Side-chain replacements in a minibinder against 6-carboxy-5,6,7,8-tetrahydropterin synthase

Target, bacterial 6-carboxy-5,6,7,8-tetrahydropterin synthase: MDIFRAFTFEAAHMLPEVPEGHKCRRLHGHSFRAEIHVTGPVDEKGWVMDFAEITQAWQPLHNVLDHHYLNEVEGLENPTSENIARWIWERLKPELPGLSKIALHETCEAGCIYEGE

Starting minibinder, 93 residues: DDLDEEELEEFVEQNYIILAVLKYQVKKVKKLKKDGKDEEDYKKERKEVKEMIKDQIKEIKEVIKILKRRGNKEQVSRLTSRLSSYEKVLKEL

Backbone model:
């Protein structure tokens, strides 16, 4: 059984590895949406886990990401959606062993799905 | 050379989010100064945030010129107000 919680954070970034003249070389901002998926068996209470545990694990990441210039966050010097999703995974997996997926949306129409590996 | 209408609307939306981020960063810089624990960290963060604000002011002025040439009075008014907000935030540093 797969469960999830979604979180929103607002941040600014630029993509230093794209070609010069590309619009993403300029500073731009997004309201990001991150879905944190956890998989596991349903227990005797009918839960995979308490949703509050996902929120508690997310809170330190929220404090680092929300309203920040992501390029200055350690490990996000090239803050593509793919790299942000990996950065989130690496920090949540130890706290949430059942972590199965990160779905990160930069816009309503664009995002990244990362399942580890 | 010039942004199309969709790109201009996207710029205005993204720029609002950037302003919100920079307001938060200015608050953090002011807290670093008030705490007085690390003068080098304060100077570094202040310089970086200040440069980001100045770069945004420059970009907004360029887009305002484009909008004026196109006669888009509504978007000129919106970005002029936004520019004023950036200038106020810059003065707080």
């Amino acid at each position: 059984m797969d469960i999830f919680r979604a979180f929103t954070f607002e941040a600014a970034h630029m993509l230093p590895e794209v070609p010069e003249g590309h619009k993403c070389r300029r500073l731009h901002g997004h309201s990001f949406r991150a879905e944190i998926h956890v998989t596991g068996p349903v227990d005797e209470k009918g839960w995979v886990m308490d949703f509050a545990e996902i929120t508690q694990a997310w809170q330190p990441l929220h404090n680092v990401l929300d309203h920040h210039y992501l390029n200055e966050v350690e490990g996000l010097e090239n803050p593509t959606s793919e790299n942000i999703a990996r950065w989130i995974w690496e920090r949540l997996k130890p706290e949430l062993p059942g972590l199965s997926k990160i779905a990160l949306h930069e816009t309503c129409e664009a995002g990244c799905i990362y399942e580890g590996e | 050379d010039d942004l199309d209408e969709e790109e201009l609307e996207e710029f205005v939306e993204q720029n609002y989010i950037i302003l919100a981020v920079l307001k938060y960063q200015v608050k953090k810089v002011k807290k670093l100064k008030k705490d007085g624990k690390d003068e080098e960290d304060y100077k570094k963060e202040r310089k970086e945030v200040k440069e980001m604000i100045k770069d945004q002011i420059k970009e907004i002025k360029e887009v305002i010129k484009i909008l004026k040439r196109r006669g888009n009075k509504e978007q000129v008014s919106r970005l002029t107000s936004r520019l004023s907000s950036y200038e106020k935030v810059l003065k707080e540093l």

The target site comprised strand residues E10–A12 and H28–S31, loop residues R26, L27 and H67–Y69, and helical E72. The binder faced it with I17, I18, V21, Y24, Q25 and K28 from helix 1, and E45, E48, M52 and Q56 from helix 2. All structures and binding effects here were computed, not measured.

Mutant 1. When K44→R was modeled, the complex was essentially unaffected. Neither basic side chain made steady contact with the target from this helix 2 position.

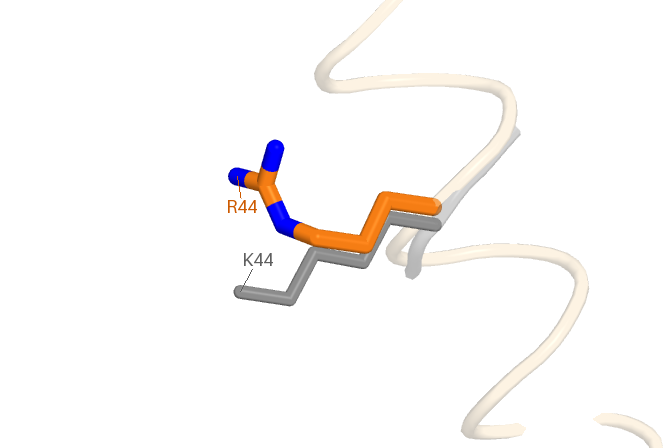
K44→R, with the old side chain gray and the new one orange; target residues, blue in these close-ups, are too distant to appear. The close-ups each come from a single predicted structure, whose polar contacts are dashed; a bond that most other predictions lack is treated as absent in the text.

Mutant 2. K65→R was judged neutral for predicted binding. This helix 2 position also lacked steady target contact with either residue.

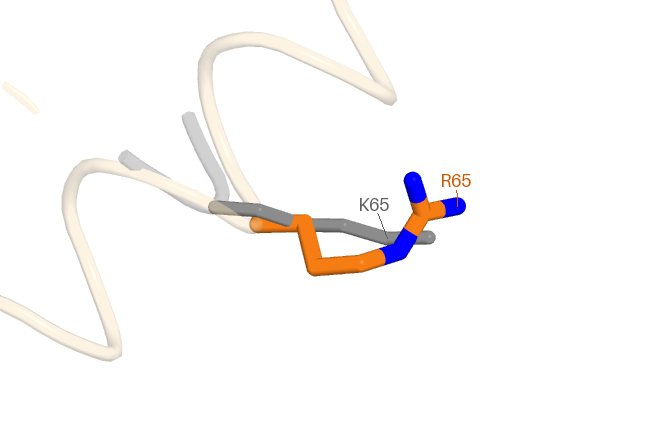
K65→R, with no target residue close enough to draw.

Mutant 3. Modeling suggested that V21→L with K28→H greatly loosened binding. Binder V21 had nestled against target A11, A12, H67 and H68, while K28 had hydrogen-bonded to target H68. The mutant could not be placed reliably. Leucine may have crowded that recess, but the two replacements were not separated.

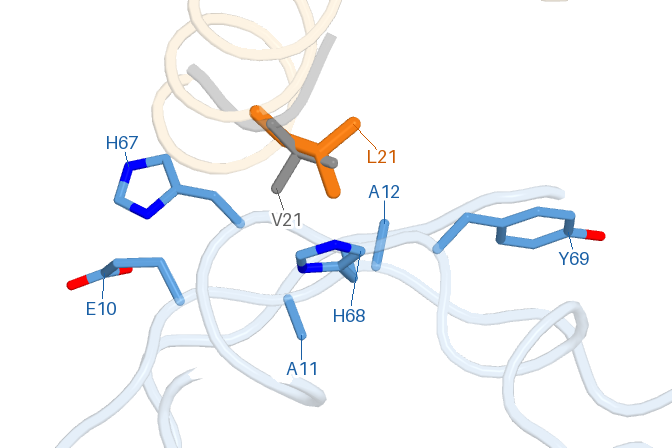
V21→L beside target A11, A12, H67 and H68.

Mutant 4. The binder was altered by V21→Y and Y24→R, and its predicted grip loosened. Binder Y24 had lain against target H67 and H68. The binding geometry became uncertain, leaving both excess bulk at 21 and the new charge at 24 as possible causes.

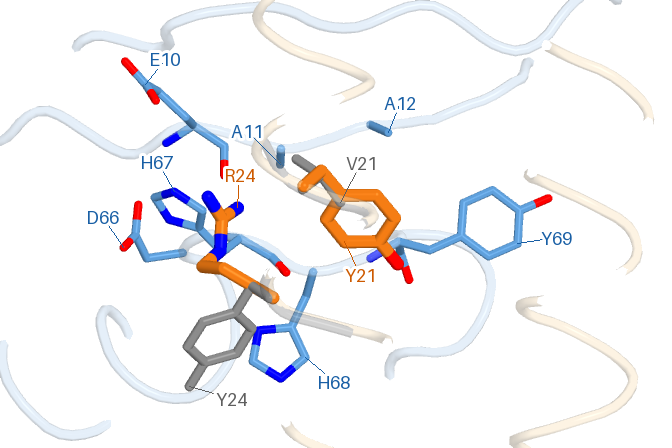
V21→Y and Y24→R laid onto the earlier design's pose, near target A11, A12, H67 and H68.

Mutant 5. Introduced into the running best, R82→I produced no net change in predicted binding. Neither residue engaged the target from helix 3. Elsewhere, binder I17 gained contact with target S31, and binder K28 lost its hydrogen bond to target H68.

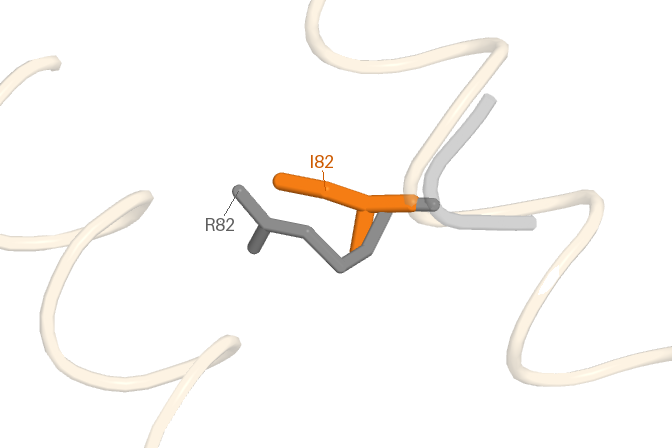
R82→I, with no target residue in range.

Mutant 6. When V21→W and E48→V were modeled, the complex was strongly destabilized. Valine removed a negative charge near target E72, yet no dependable pose emerged. Every enlargement of binder V21 had now accompanied that result, suggesting limited room, although none was tested alone.

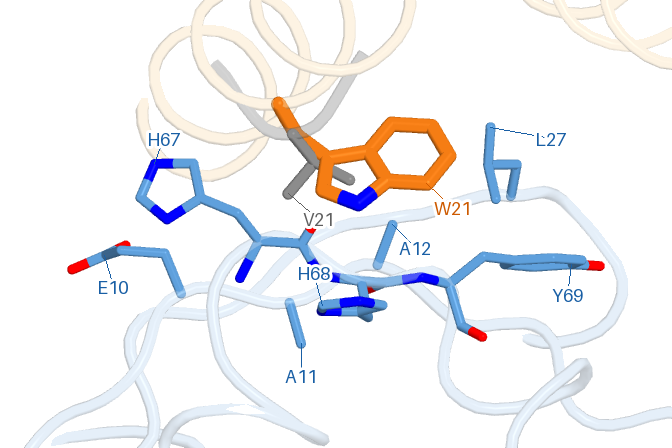
V21→W beside target A11, A12, H67 and H68.

Mutant 7. E48→L alone amounted to a predicted gain for binding. Binder E48 had sat close to the like-charged target E72, whereas leucine packed against target Y69 and E72. Exchanging repulsion for nonpolar contact probably explained the gain. This mutant became the running best.

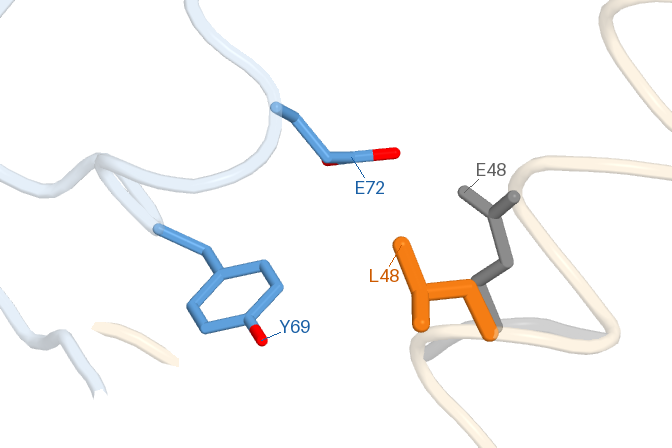
E48→L beside target Y69 and E72.

Mutant 8. Modeling indicated that E10→Y, Q14→I, L48→F and E59→F together loosened binding sharply. Binder E10 had formed a salt bridge with target K23, Q14 had rested on target H28, and E59 had grazed target R26. With no credible placement of the mutant, the loss could not be assigned to one replacement.

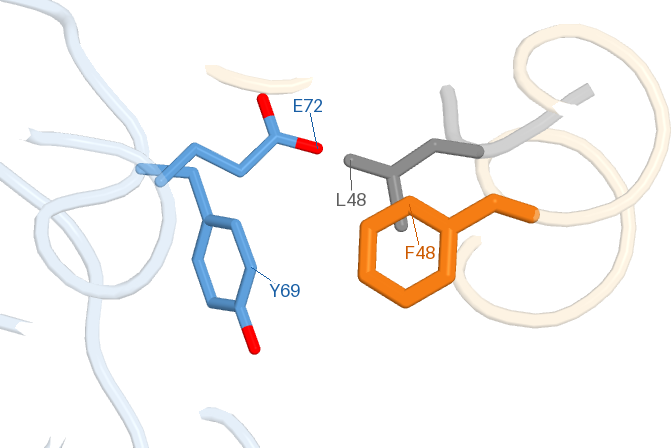
L48→F beside target Y69 and E72.

Mutant 9. The binder received Q14→S and Y24→N, which tightened its predicted grip. Both helix 1 positions traded packing on histidines for backbone hydrogen bonds, S14 to target G29 and N24 to target H67. Short polar side chains plausibly suited these accessible main-chain groups. Binder V21 also reached target Y69, and binder Q25 switched its hydrogen bond from target H67 to E72. Despite lost packing by binder L48 and Q56, the pair entered the running best.

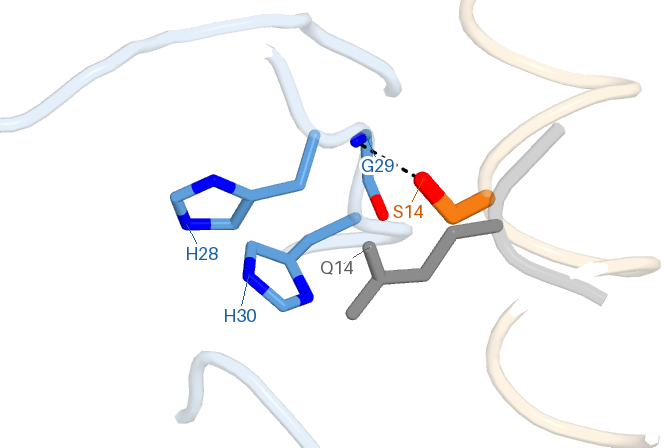
Q14→S beside target H28, G29 and H30.

Mutant 10. Introduced into the running best, I17→R produced a loss in predicted binding. Isoleucine had covered target E10, G29 and H30. Arginine retained the last two contacts, reached target S31 and formed a salt bridge with target E10. The contacts did not explain the loss, although partly burying a flexible, charged side chain may have been costly.

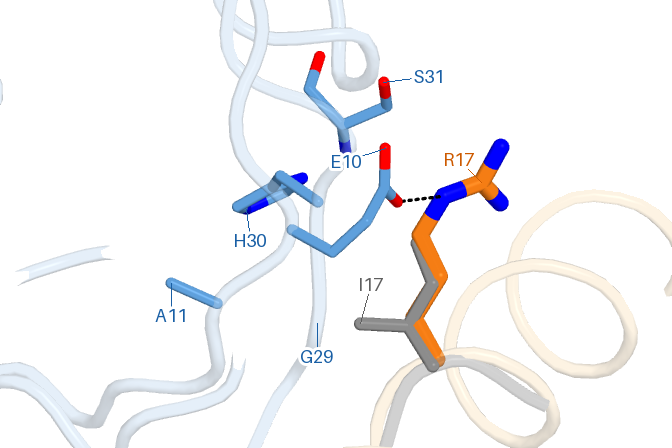
I17→R beside target E10, G29, H30 and S31.

Mutant 11. When A20→S, N24→S, K28→S and M52→N were modeled, the complex was destabilized. Binder S20 gained a hydrogen bond to target H67, and N52 gained one to target E72 while staying against Y69. However, binder position 24 lost its bond to the target backbone, and 28 lost its links to target H68 and E72. These and other losses apparently outweighed the new bonds.

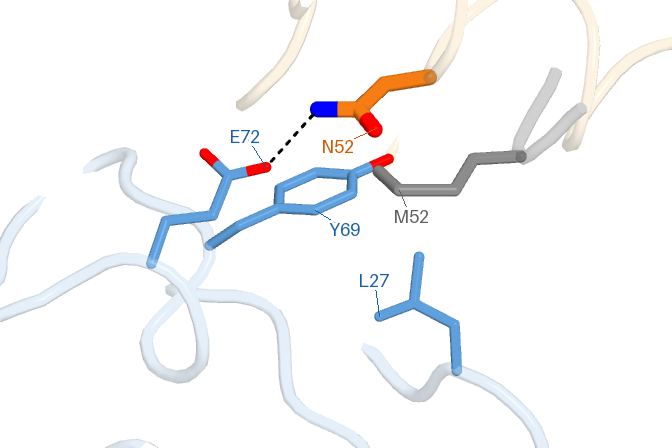
M52→N beside target L27, Y69 and E72.

Mutant 12. The combination of E10→P, S14→D, Q25→L and E59→W appeared neutral for predicted binding. Binder position 14 lost its bond to target G29. L25 exchanged a hydrogen bond with target E72 for packing on Y69, and W59 lay against target R26 in place of a salt bridge. Gains and losses may have canceled, and the running best stood.

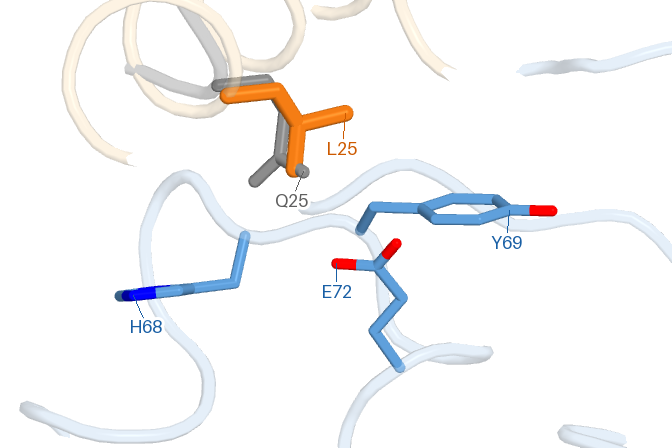
Q25→L beside target H68, Y69 and E72.

Mutant 13. Modeling suggested that S14→E, I18→W, Q25→R and Q56→M greatly loosened binding. Binder I18 had fitted against target L27 and H28, and S14 had bonded to the neighboring target G29. Larger side chains may have obstructed this stretch, but the pose was too uncertain to tell.

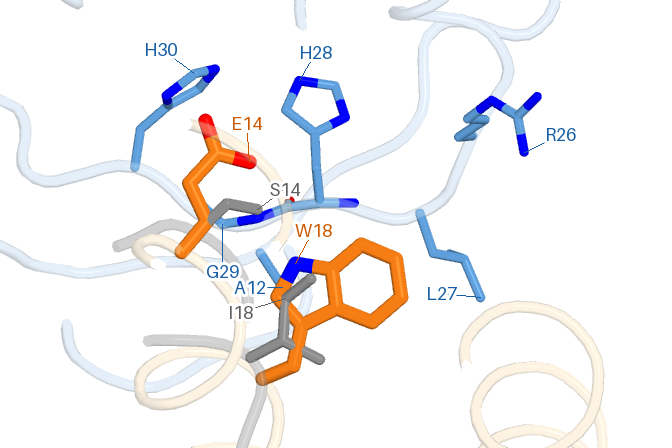
I18→W and S14→E beside target L27, H28, G29 and H30.

Mutant 14. The binder was altered by E10→M, I17→V, I18→L and Q56→M, and its predicted grip weakened greatly. Binder V17 kept the same partners as isoleucine, but L18 retained only target L27 and lost H28. Binder K28 also lost its bond to target H68. Isoleucine's branching may have fitted position 18 better, though that replacement was not isolated.

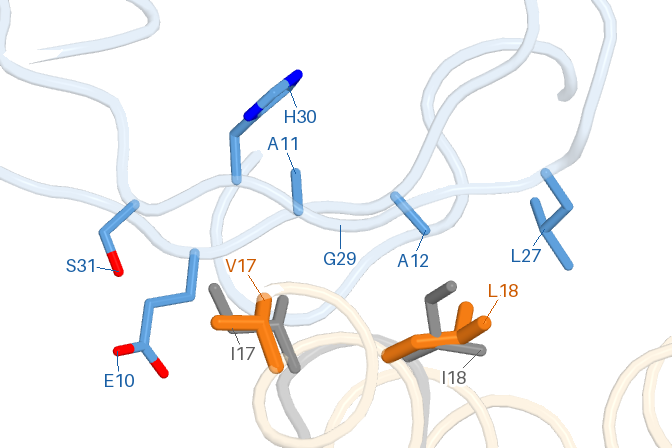
I17→V and I18→L beside target E10, L27, G29 and H30.

Mutant 15. Introduced into the running best, I17→A, I18→L, N24→Y and E59→D produced a large loss in predicted binding. Binder A17 no longer reached target E10, and L18 again missed target H28. Y24 replaced the backbone bond to target H67 with packing, while the shorter D59 lost the salt bridge to target R26. Any of these could have contributed.

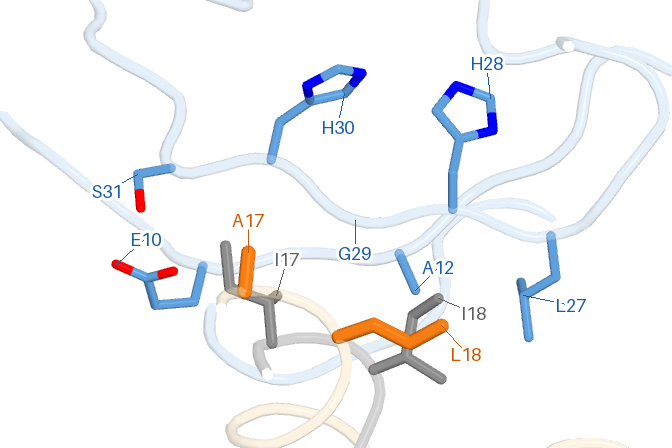
I17→A and I18→L beside target E10, L27, H28, G29 and H30.

Mutant 16. When E6→R, Q25→M, D41→A and I53→L were modeled, the complex was strongly stabilized. Only position 25 contacted the target steadily, with methionine packing on target Y69 instead of bonding to E72. Binder L48 and Q56 regained target Y69 and L27, respectively, while binder K28 lost its bond to target H68. Nonpolar cover of Y69 may have helped, but leucine at 25 had also supplied it in mutant 12 without net gain. The other replacements could have acted through charge or helix stability. All four entered the running best.

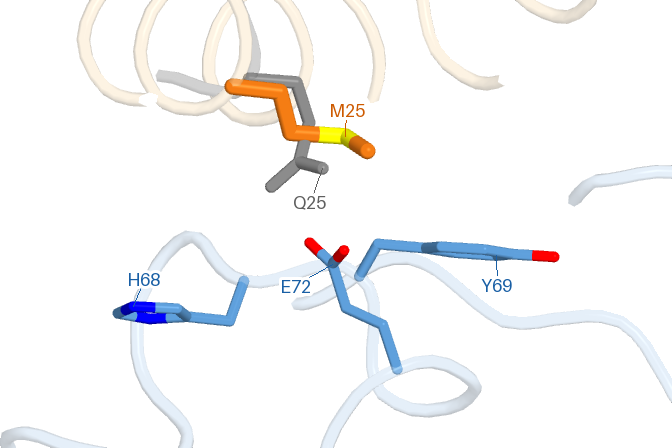
Q25→M beside target H68, Y69 and E72.

Mutant 17. L48→F alone registered as a loss for predicted binding. Both side chains packed against target Y69, so the contacts offered no explanation. The rigid ring may have fitted less well than leucine.

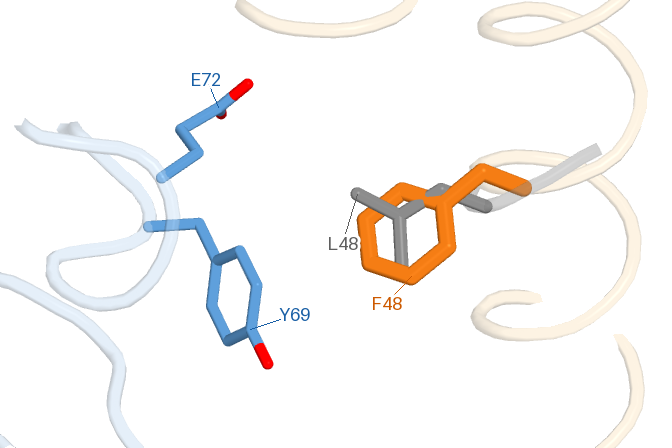
L48→F beside target Y69 and E72.

Mutant 16 was the overall best, with a confidently modeled interface and far better predicted binding than the start. It carried E6→R, Q14→S, Y24→N, Q25→M, D41→A, E48→L and I53→L.

Final sequence: DDLDERELEEFVESNYIILAVLKNMVKKVKKLKKDGKDEEAYKKERKLVKEMLKDQIKEIKEVIKILKRRGNKEQVSRLTSRLSSYEKVLKEL

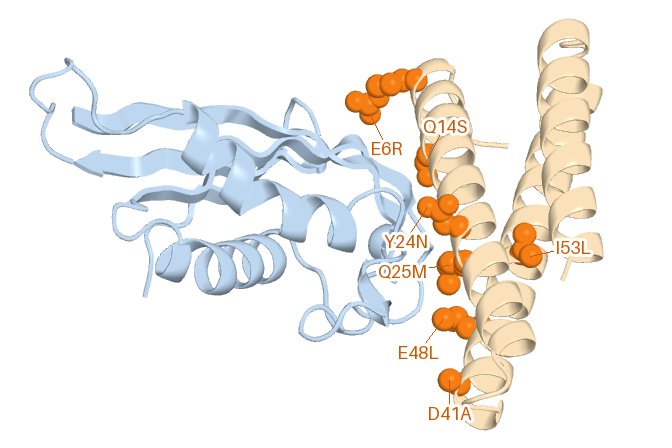
The final complex, with the target pale blue, the binder pale orange and side chains differing from the start as orange spheres.

The predictions favored a branched, nonpolar center on binder helix 1: I17 over target E10, A11, G29 and H30, I18 against target L27 and H28, and the small V21 between target A11–A12 and H67–Y69. Short polar residues flanked it, with binder S14 and N24 bonding to the backbone of target G29 and H67. Binder M25, L48 and M52 gave target Y69 aliphatic cover. At the edges, binder K28 and E59 paired with target E72 and R26, although neither was tested alone.

Single replacements argued against glutamate or phenylalanine at binder position 48 and arginine at 17, despite its added salt bridge. Combined replacements argued, less conclusively, against enlarging V21, replacing I18 or shortening I17.